The target was an HPr domain-containing protein from Anaerovibrio, possibly just one domain of it. The site, engaged by an antibody Fv, spanned two helices and a loop leading from one of them into a strand.

Target sequence: MQELNLKVLNKPGLHARPAKELVKFNKGIESDVVIKFNGKSANIKSMMAVMALGAKQDAEVTVTIEGPDEADVAKAVTEMFANGFGFPDEL

Starting Fv: VH: QVQLVQSGAEVKKPGSSVKVSCKASGYEFDFYAIHWVRQAPGQGLEWIGVILMLNGKTAYNQKFKGRATITADKSTSTAYMELSSLRSEDTAVYYCARGGGYWITGSHFFEVWGQGTLVTVSS VL: QIQLTQSPSSLSASVGDRVTITCSASSSVRYIYWYQQKPGKAPKAWIYKTSNLESGVPSRFSGSGSGTDYTLTISSLQPEDFATYYCQQSSNYPLTFGGGTKVEIK

Folding the sequences together gives this model.
């Protein structure tokens, strides 16, 4: 299991655009990825669950990753958060 | 729209090499993997290998190790697969496919496929 | 390497029939992915991570399974569903496909 502590950089937070990117990312990975914030948990397979976290800009979230490809997934998730999920206009 | 457009059909002699191109458009090329899969006439699908654009690393099906080379040119958003020492059993349609994972180094779901390139190996 | 065995290799069915295709792995896998391929065309992404329908896939399709045994089910076969279906595993390299199941009109 990998455990990451990451910051939400996007100005609108973990809203629909990052949430959709996380769902797309989930399609091709073997690991289960769960984001935790303020006592809530969201599996990245659910766009609605991710948005319901209420993680706004600068929110610090815990991401847990468990599965056969967890090391590679951890690197990719770190890059996704760092690059604003591919939305530079939101940084 | 996301597209993968492959180079045209090729006819090759045994012992030669072929290099198939796969030009991507409509998405951030640098953040997705490109896989290569082939299908012999009337047969099933066979994975050849992958290139991970994020770090440039490749992985190959052992069956093709030493004969297959997968590369990419990020400046043209184009992936390539070269197969050397061709045999008649290498006659197949060769597909490129984009992994379904965004940012993933090992995306494993073939979300978007190229149209295929027929490579015929005959004397 | 993980071998995937699809069953049956082909089947004939009528419009409206319930169709079940199986995919058995030689060792446990976490997920199975499914593709639809029509003659002369590239495969299309169909079901990801065992049970999730790709965008645009009709709700009459479903996927299920765990461990070594997985299924794709069509609840009421339609004319556009006549195709070859392939399962795929991604738990270990090399990535491998099942041999395919051809669904034909009766």
């Amino acid at each position: 299991m990998q455990e990451l502590n990451l910051k939400v950089l996007n100005k609108p937070g973990l809203h629909a655009r990052p949430a959709k990117e996380l769902v797309k990312f989930n399609k091709g990975i073997e690991s289960d990825v769960v984001i935790k914030f303020n006592g809530k948990s969201a599996n990245i397979k659910s766009m609605m669950a991710v948005m319901a976290l209420g993680a706004k800009q600068d929110a610090e979230v815990t991401v847990t990753i468990e599965g056969p490809d967890e090391a590679d997934v951890a690197k990719a998730v770190t890059e996704m958060f760092a690059n604003g999920f591919g939305f530079p206009d939101e940084l | 729209q996301v597209q993968l457009v492959q180079s045209g059909a090729e006819v090759k002699k045994p012992g030669s090499s072929v290099k198939v191109s796969c030009k991507a458009s409509g998405y951030e090329f640098d953040f997705y993997a490109i896989h290569w899969v082939r299908q012999a006439p009337g047969q099933g699908l066979e994975w050849i290998g992958v290139i991970l654009m994020l770090n440039g690393k490749t992985a190959y099906n052992q069956k093709f190790k030493g004969r297959a080379t997968i590369t990419a040119d990020k400046s043209t958003s184009t992936a390539y697969m070269e197969l050397s020492s061709l045999r008649s059993e290498d006659t197949a349609v060769y597909y490129c496919a984009r992994g379904g994972g965004y940012w993933i180094t090992g995306s494993h779901f073939f979300e978007v496929w190229g149209q295929g390139t027929l490579v015929t190996v005959s004397s | 390497q993980i071998q995937l065995t699809q069953s049956p290799s082909s089947l004939s069915a009528s419009v409206g029939d319930r169709v079940t295709i199986t995919c058995s792995a030689s060792s446990s896998v976490r997920y199975i992915y499914w593709y639809q391929q029509k003659p002369g065309k590239a495969p299309k992404a169909w079901i990801y991570k065992t049970s999730n329908l790709e965008s645009g896939v009709p709700s009459r399709f479903s996927g299920s399974g765990s461990g070594t045994d997985y299924t794709l089910t069509i609840s009421s076969l339609q004319p556009e569903d006549f195709a070859t279906y392939y399962c795929q595993q991604s738990s270990n390299y090399p990535l491998t496909f099942g041999g395919g199941t051809k669904v034909e009109i009766k």

All structures and outcomes here were computed, and none was checked by experiment. Numbering runs sequentially along each chain rather than following an antibody scheme.

At the start, target Lys27 formed salt bridges with VH Glu111 and VL Glu54 and lay against VH Phe109 and VL Tyr48. VL CDR loops gathered around target Glu30, while VH Trp103 rested on target Ala76 and Met80.

The first variant combined VL Arg30Tyr and Lys49Met, and predicted binding was weaker than for the start. VL Arg30, in CDR-L1, had made a salt bridge with target Asp32 and a hydrogen bond to the target Glu30 backbone. VL Lys49, in CDR-L2, had hydrogen-bonded to target Asn26 and Ile29. The variant could not be placed reliably, but losing two positively charged donors plausibly hurt.

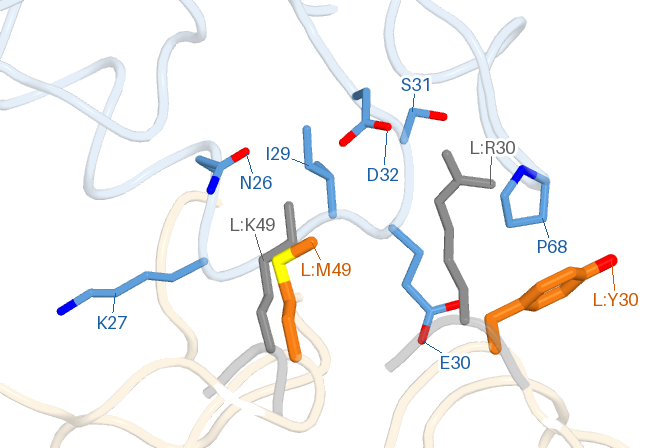
VL Arg30Tyr and Lys49Met beside target Asn26, Ile29, Glu30 and Asp32, with old side chains gray, new ones orange and target residues blue. Here and below, any dashes link polar atoms that lie close in one sampled model; the text counts only contacts that most of the models share.

VH Gly101Arg and Tyr102Asp, together with VL Tyr31Gln, scored below the start. The two CDR-H3 residues had only grazed the target around Phe25, whereas VL Tyr31 had packed against target Glu30. With no dependable pose, the loss could not be traced to any one mutation.

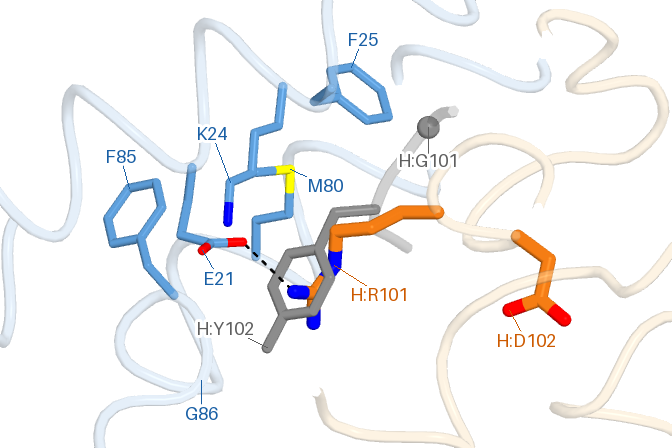
VH Gly101Arg and Tyr102Asp near target Lys24, Phe25, Met80 and Phe85.

With VH Ser107Leu alone, computed binding went down. This CDR-H3 serine had brushed target Gly28. The leucine's position was uncertain, though there may have been too little room for a bulky side chain beside the target loop.

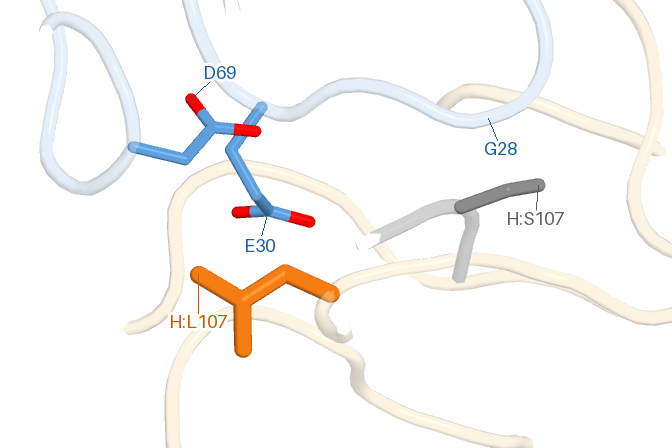
VH Ser107Leu laid onto the earlier pose, with target Gly28, Glu30 and Asp69.

VL Tyr31Asp made the Fv less likely to bind, by the model, and left its docking unresolved. The likely cost was the aromatic ring that had covered target Glu30, perhaps compounded by placing a negative charge next to that glutamate.

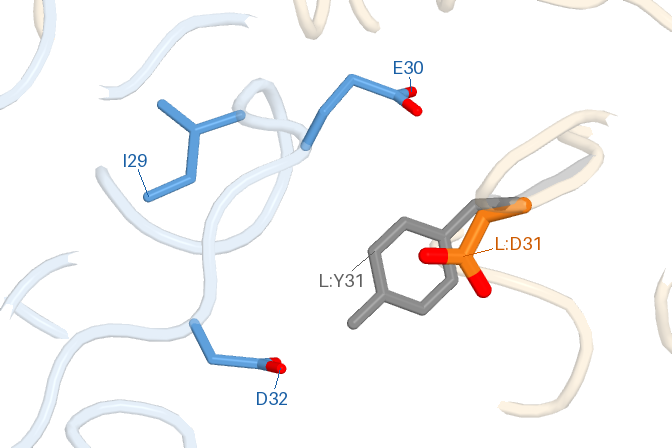
VL Tyr31Asp laid onto the earlier pose, with target Ile29, Glu30 and Asp32.

Next came VH Tyr32Phe with VL Arg30Asn and Glu54Asp, which scored below the start. VH Tyr32 had made only glancing contact with target Glu21, but both VL residues had held salt bridges. Asparagine has no charge to offer target Asp32, and the shorter aspartate may have struggled to reach target Lys27. No trustworthy pose was available to confirm this.

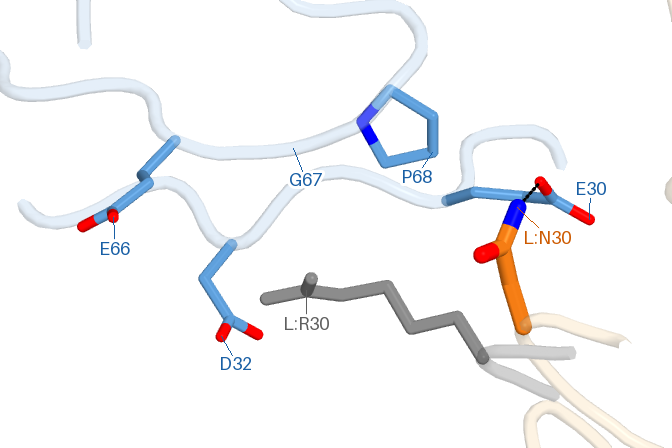
VL Arg30Asn beside target Glu30, Asp32 and Pro68.

For VH Gly100Val and His108Gly plus VL Pro94Ser, predicted binding was far stronger, and all three were carried forward in a new running best. Their own contacts explained little: VH Val100 skimmed target Lys24 and Phe25, VH Gly108 grazed target Gly28 as the histidine had, and VL position 94 made no lasting contact either way. Elsewhere, VH Leu54 gained packing on target Glu79, and VL Tyr33 gained a hydrogen bond to the target Lys27 backbone. CDR-H3 may have settled differently, letting its neighbours close in.

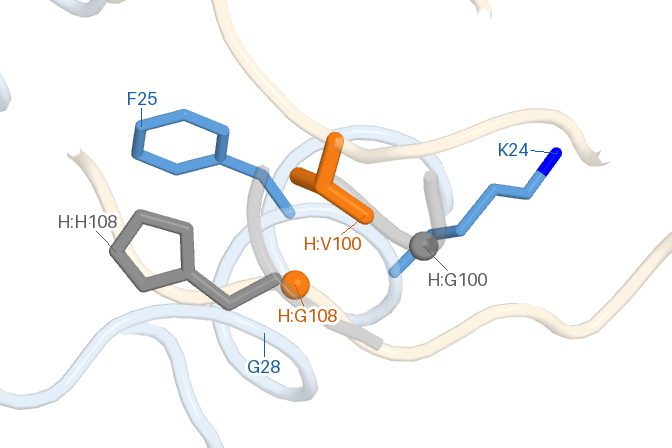
VH Gly100Val and His108Gly near target Lys24, Phe25 and Gly28, with the old binder laid onto the new pose.

Adding VH Phe31Lys, Val100Tyr and Ser107His lowered computed binding. VH Tyr100 packed against target Lys24 and Lys27, and VH position 107 traded target Ile29 for Glu30. However, VH position 31 lost its packing on target Gly86, VH Tyr32 lost a hydrogen bond to target Glu21, and the salt bridge from VH Glu111 to target Lys27 broke. The new contacts apparently did not repay those losses.

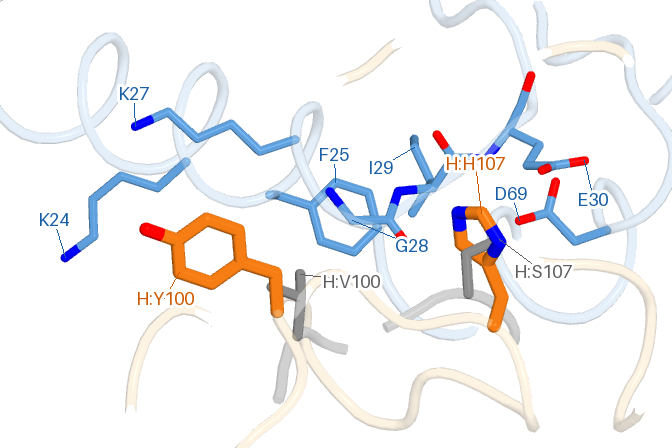
VH Ser107His and Val100Tyr with target Lys24, Lys27, Ile29 and Glu30.

A variant carrying VH Tyr102Val and Glu111Ser with VL Arg30Asn scored below the running best. VH Tyr102 had spanned target Ala76, Glu79 and Met80, while valine reached only the alanine. VH Ser111 gave up the salt bridge to target Lys27. VL Asn30 hydrogen-bonded to target Glu30 but lost the pairing with target Asp32. Any of these could have contributed.

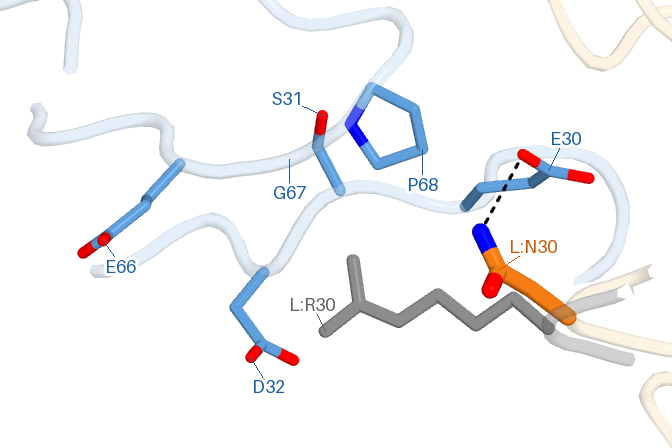
VL Arg30Asn with target Glu30, Ser31, Asp32 and Pro68.

VH Gly108Leu on its own made predicted binding far weaker. The glycine had sat lightly against target Gly28, and with leucine no convincing complex emerged. This part of CDR-H3 probably benefited from glycine's small size or backbone freedom.

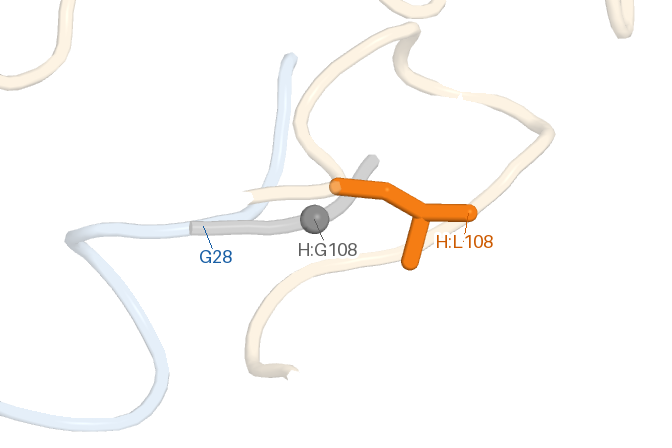
VH Gly108Leu laid onto the earlier pose, next to target Gly28.

When VH Gly106Ala was combined with VL Tyr31Leu and Tyr33Pro, computed binding fell sharply. VH position 106 stayed off the target and VL Leu31 still lay against target Glu30, but VL Pro33 could not replace the tyrosine's hydrogen bond to the target Lys27 backbone. VL Arg30 also exchanged its backbone hydrogen bond and its bridge to target Asp32 for a bridge to target Glu30, suggesting a disturbed CDR-L1.

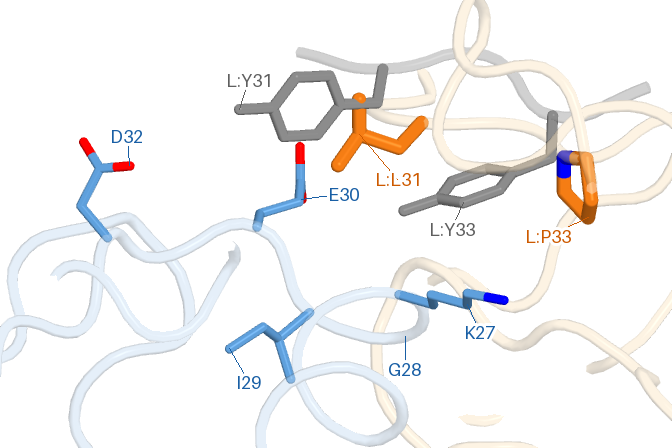
VL Tyr31Leu and Tyr33Pro beside target Lys27, Glu30 and Asp32.

The single mutation VH Glu111Leu scored below the running best. Leucine found packing on target Lys24 but gave up the salt bridge to target Lys27. The links from VL Arg30 to target Asp32 and from VL Lys49 to the target Asn26 side chain went too. As the serine variant had hinted, an acid seemed to suit this position.

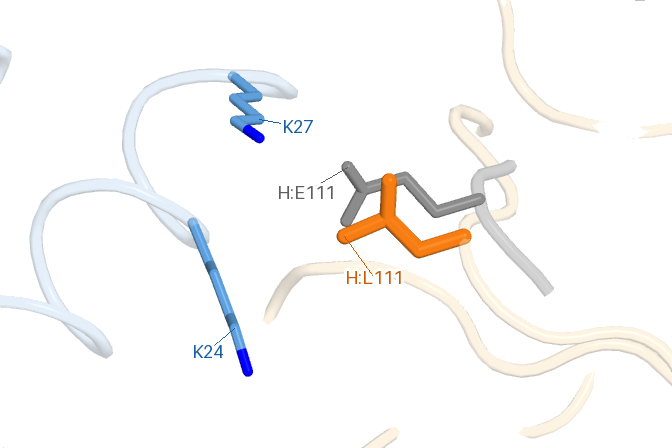
VH Glu111Leu with target Lys24 and Lys27.

With VH Tyr102Leu and Gly108Pro plus VL Arg30Ser, the model rated binding less likely. VH Leu102 kept only target Glu79 of the tyrosine's helix contacts, and VH Pro108 had no stable contact. VL Ser30 hydrogen-bonded to target Glu30 but, like asparagine, offered no charge to target Asp32. The three effects could not be separated.

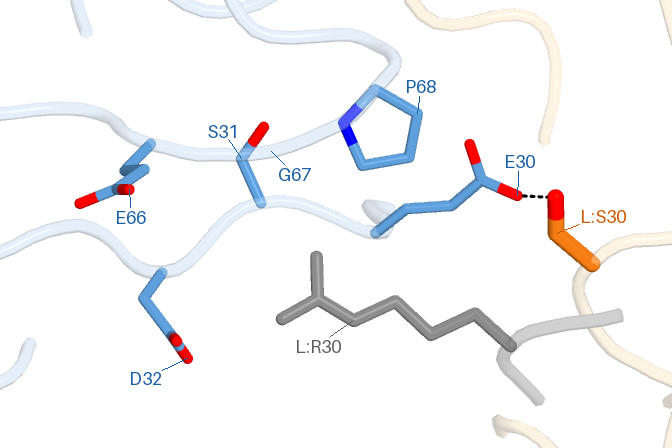
VL Arg30Ser near target Glu30, Asp32 and Pro68.

VH Trp103Leu raised computed binding and joined the running best. The tryptophan had by then been lying against target Phe25, Ile29, Asp72 and Ala76, and leucine kept all but Ile29. No new contact explained the gain, though a smaller hydrophobic side chain may have fitted more easily between the helices.

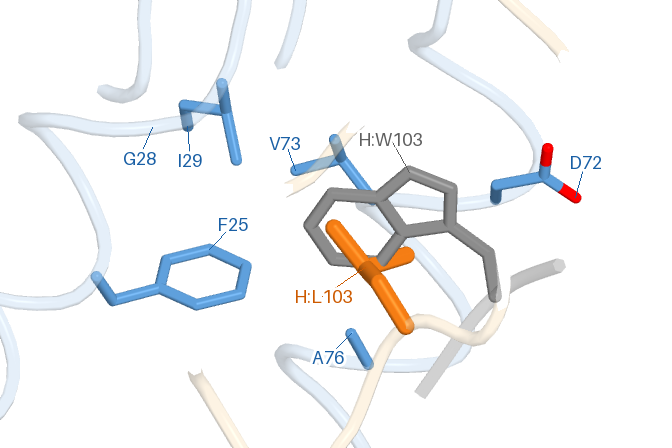
VH Trp103Leu among target Phe25, Ile29, Asp72 and Ala76.

Pairing VL Tyr31Lys with Ser91Gly gave much weaker predicted binding. VL Lys31 still packed against target Glu30 but formed no salt bridge, and VL Gly91, in CDR-L3, lost the serine's faint contact with that glutamate. Such small changes did not account for the size of the drop, although it fitted a preference for a ring at VL position 31.

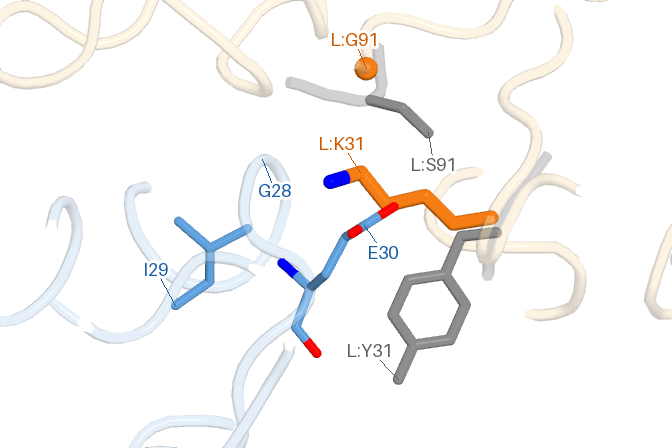
VL Tyr31Lys and Ser91Gly beside target Gly28, Ile29 and Glu30.

VL Tyr33Val alone scored far below the running best. Valine has neither the reach nor the hydroxyl to hydrogen-bond to the target Lys27 backbone, and the model could not settle on a pose. Along with the proline variant, this suggested that the tyrosine helped anchor the interface.

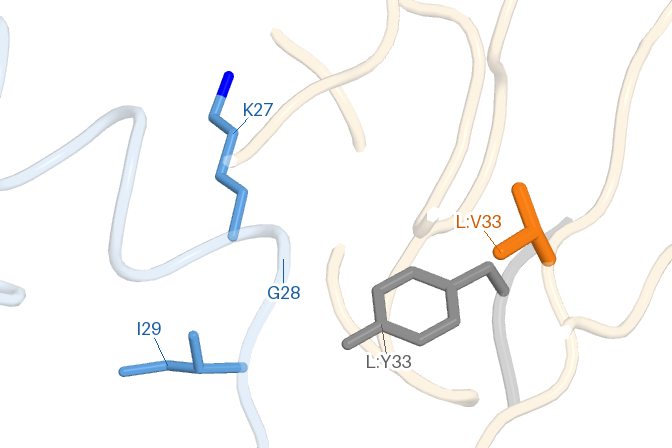
VL Tyr33Val with target Lys27, Gly28 and Ile29.

With VH Ser107Gly and VL Lys49Arg, computed binding went up, and both were kept. VH Gly107 formed a backbone-to-backbone hydrogen bond with target Gly28, which serine had merely brushed. VL Arg49 lost the hydrogen bond to the target Asn26 side chain, kept those to the target Asn26 and Ile29 backbones, and added a salt bridge with target Asp32. VH Thr105 also gained a hydrogen bond to target Asp72. Glycine's close approach and arginine's reach could each have helped.

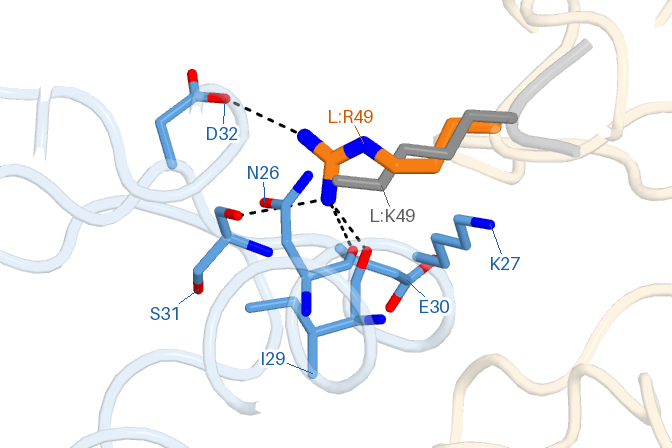
VL Lys49Arg with target Asn26, Lys27, Ile29 and Asp32.

That variant was the overall best, with predicted binding far stronger than at the start and a confidently modelled interface. It carried VH Gly100Val, Trp103Leu, Ser107Gly and His108Gly, with VL Lys49Arg and Pro94Ser.

Final Fv: VH: QVQLVQSGAEVKKPGSSVKVSCKASGYEFDFYAIHWVRQAPGQGLEWIGVILMLNGKTAYNQKFKGRATITADKSTSTAYMELSSLRSEDTAVYYCARGVGYLITGGGFFEVWGQGTLVTVSS VL: QIQLTQSPSSLSASVGDRVTITCSASSSVRYIYWYQQKPGKAPKAWIYRTSNLESGVPSRFSGSGSGTDYTLTISSLQPEDFATYYCQQSSNYSLTFGGGTKVEIK

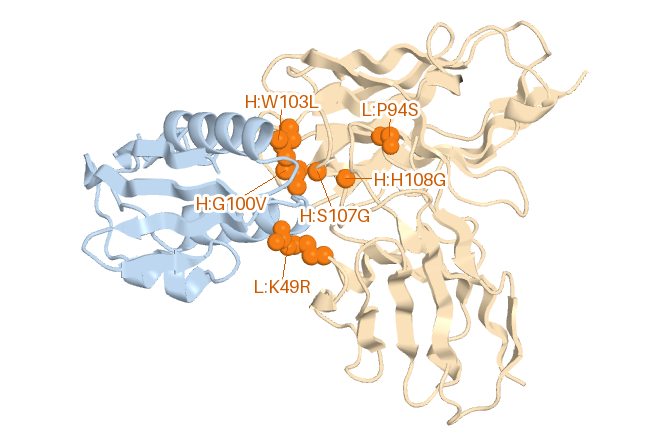
The whole final complex, with the target pale blue, the binder pale orange and side chains that differ from the start as orange spheres.

Overall, the predictions favored a binder that gripped the target from Asn26 to Asp32. Around target Lys27, that meant acids at VH 111 and VL 54, aromatic packing from VH Phe109 and VL Tyr48 (neither was varied), and a tyrosine at VL 33 to reach the backbone. At target Glu30 and Asp32, they favored tyrosine at VL 31 and arginines at VL 30 and 49, although those two positions were only changed alongside others. On the helices, the preferred pairing was a broad tyrosine at VH 102 with a leucine at VH 103, while VH Val100 lay against target Phe25. Beside target Gly28, the best design had glycines at VH 107 and 108.

The predictions argued against bulk at those two glycines, against replacing VL Tyr31 or Tyr33, and against trading the salt bridges to target Lys27 and Asp32 for extra packing or neutral hydrogen bonds.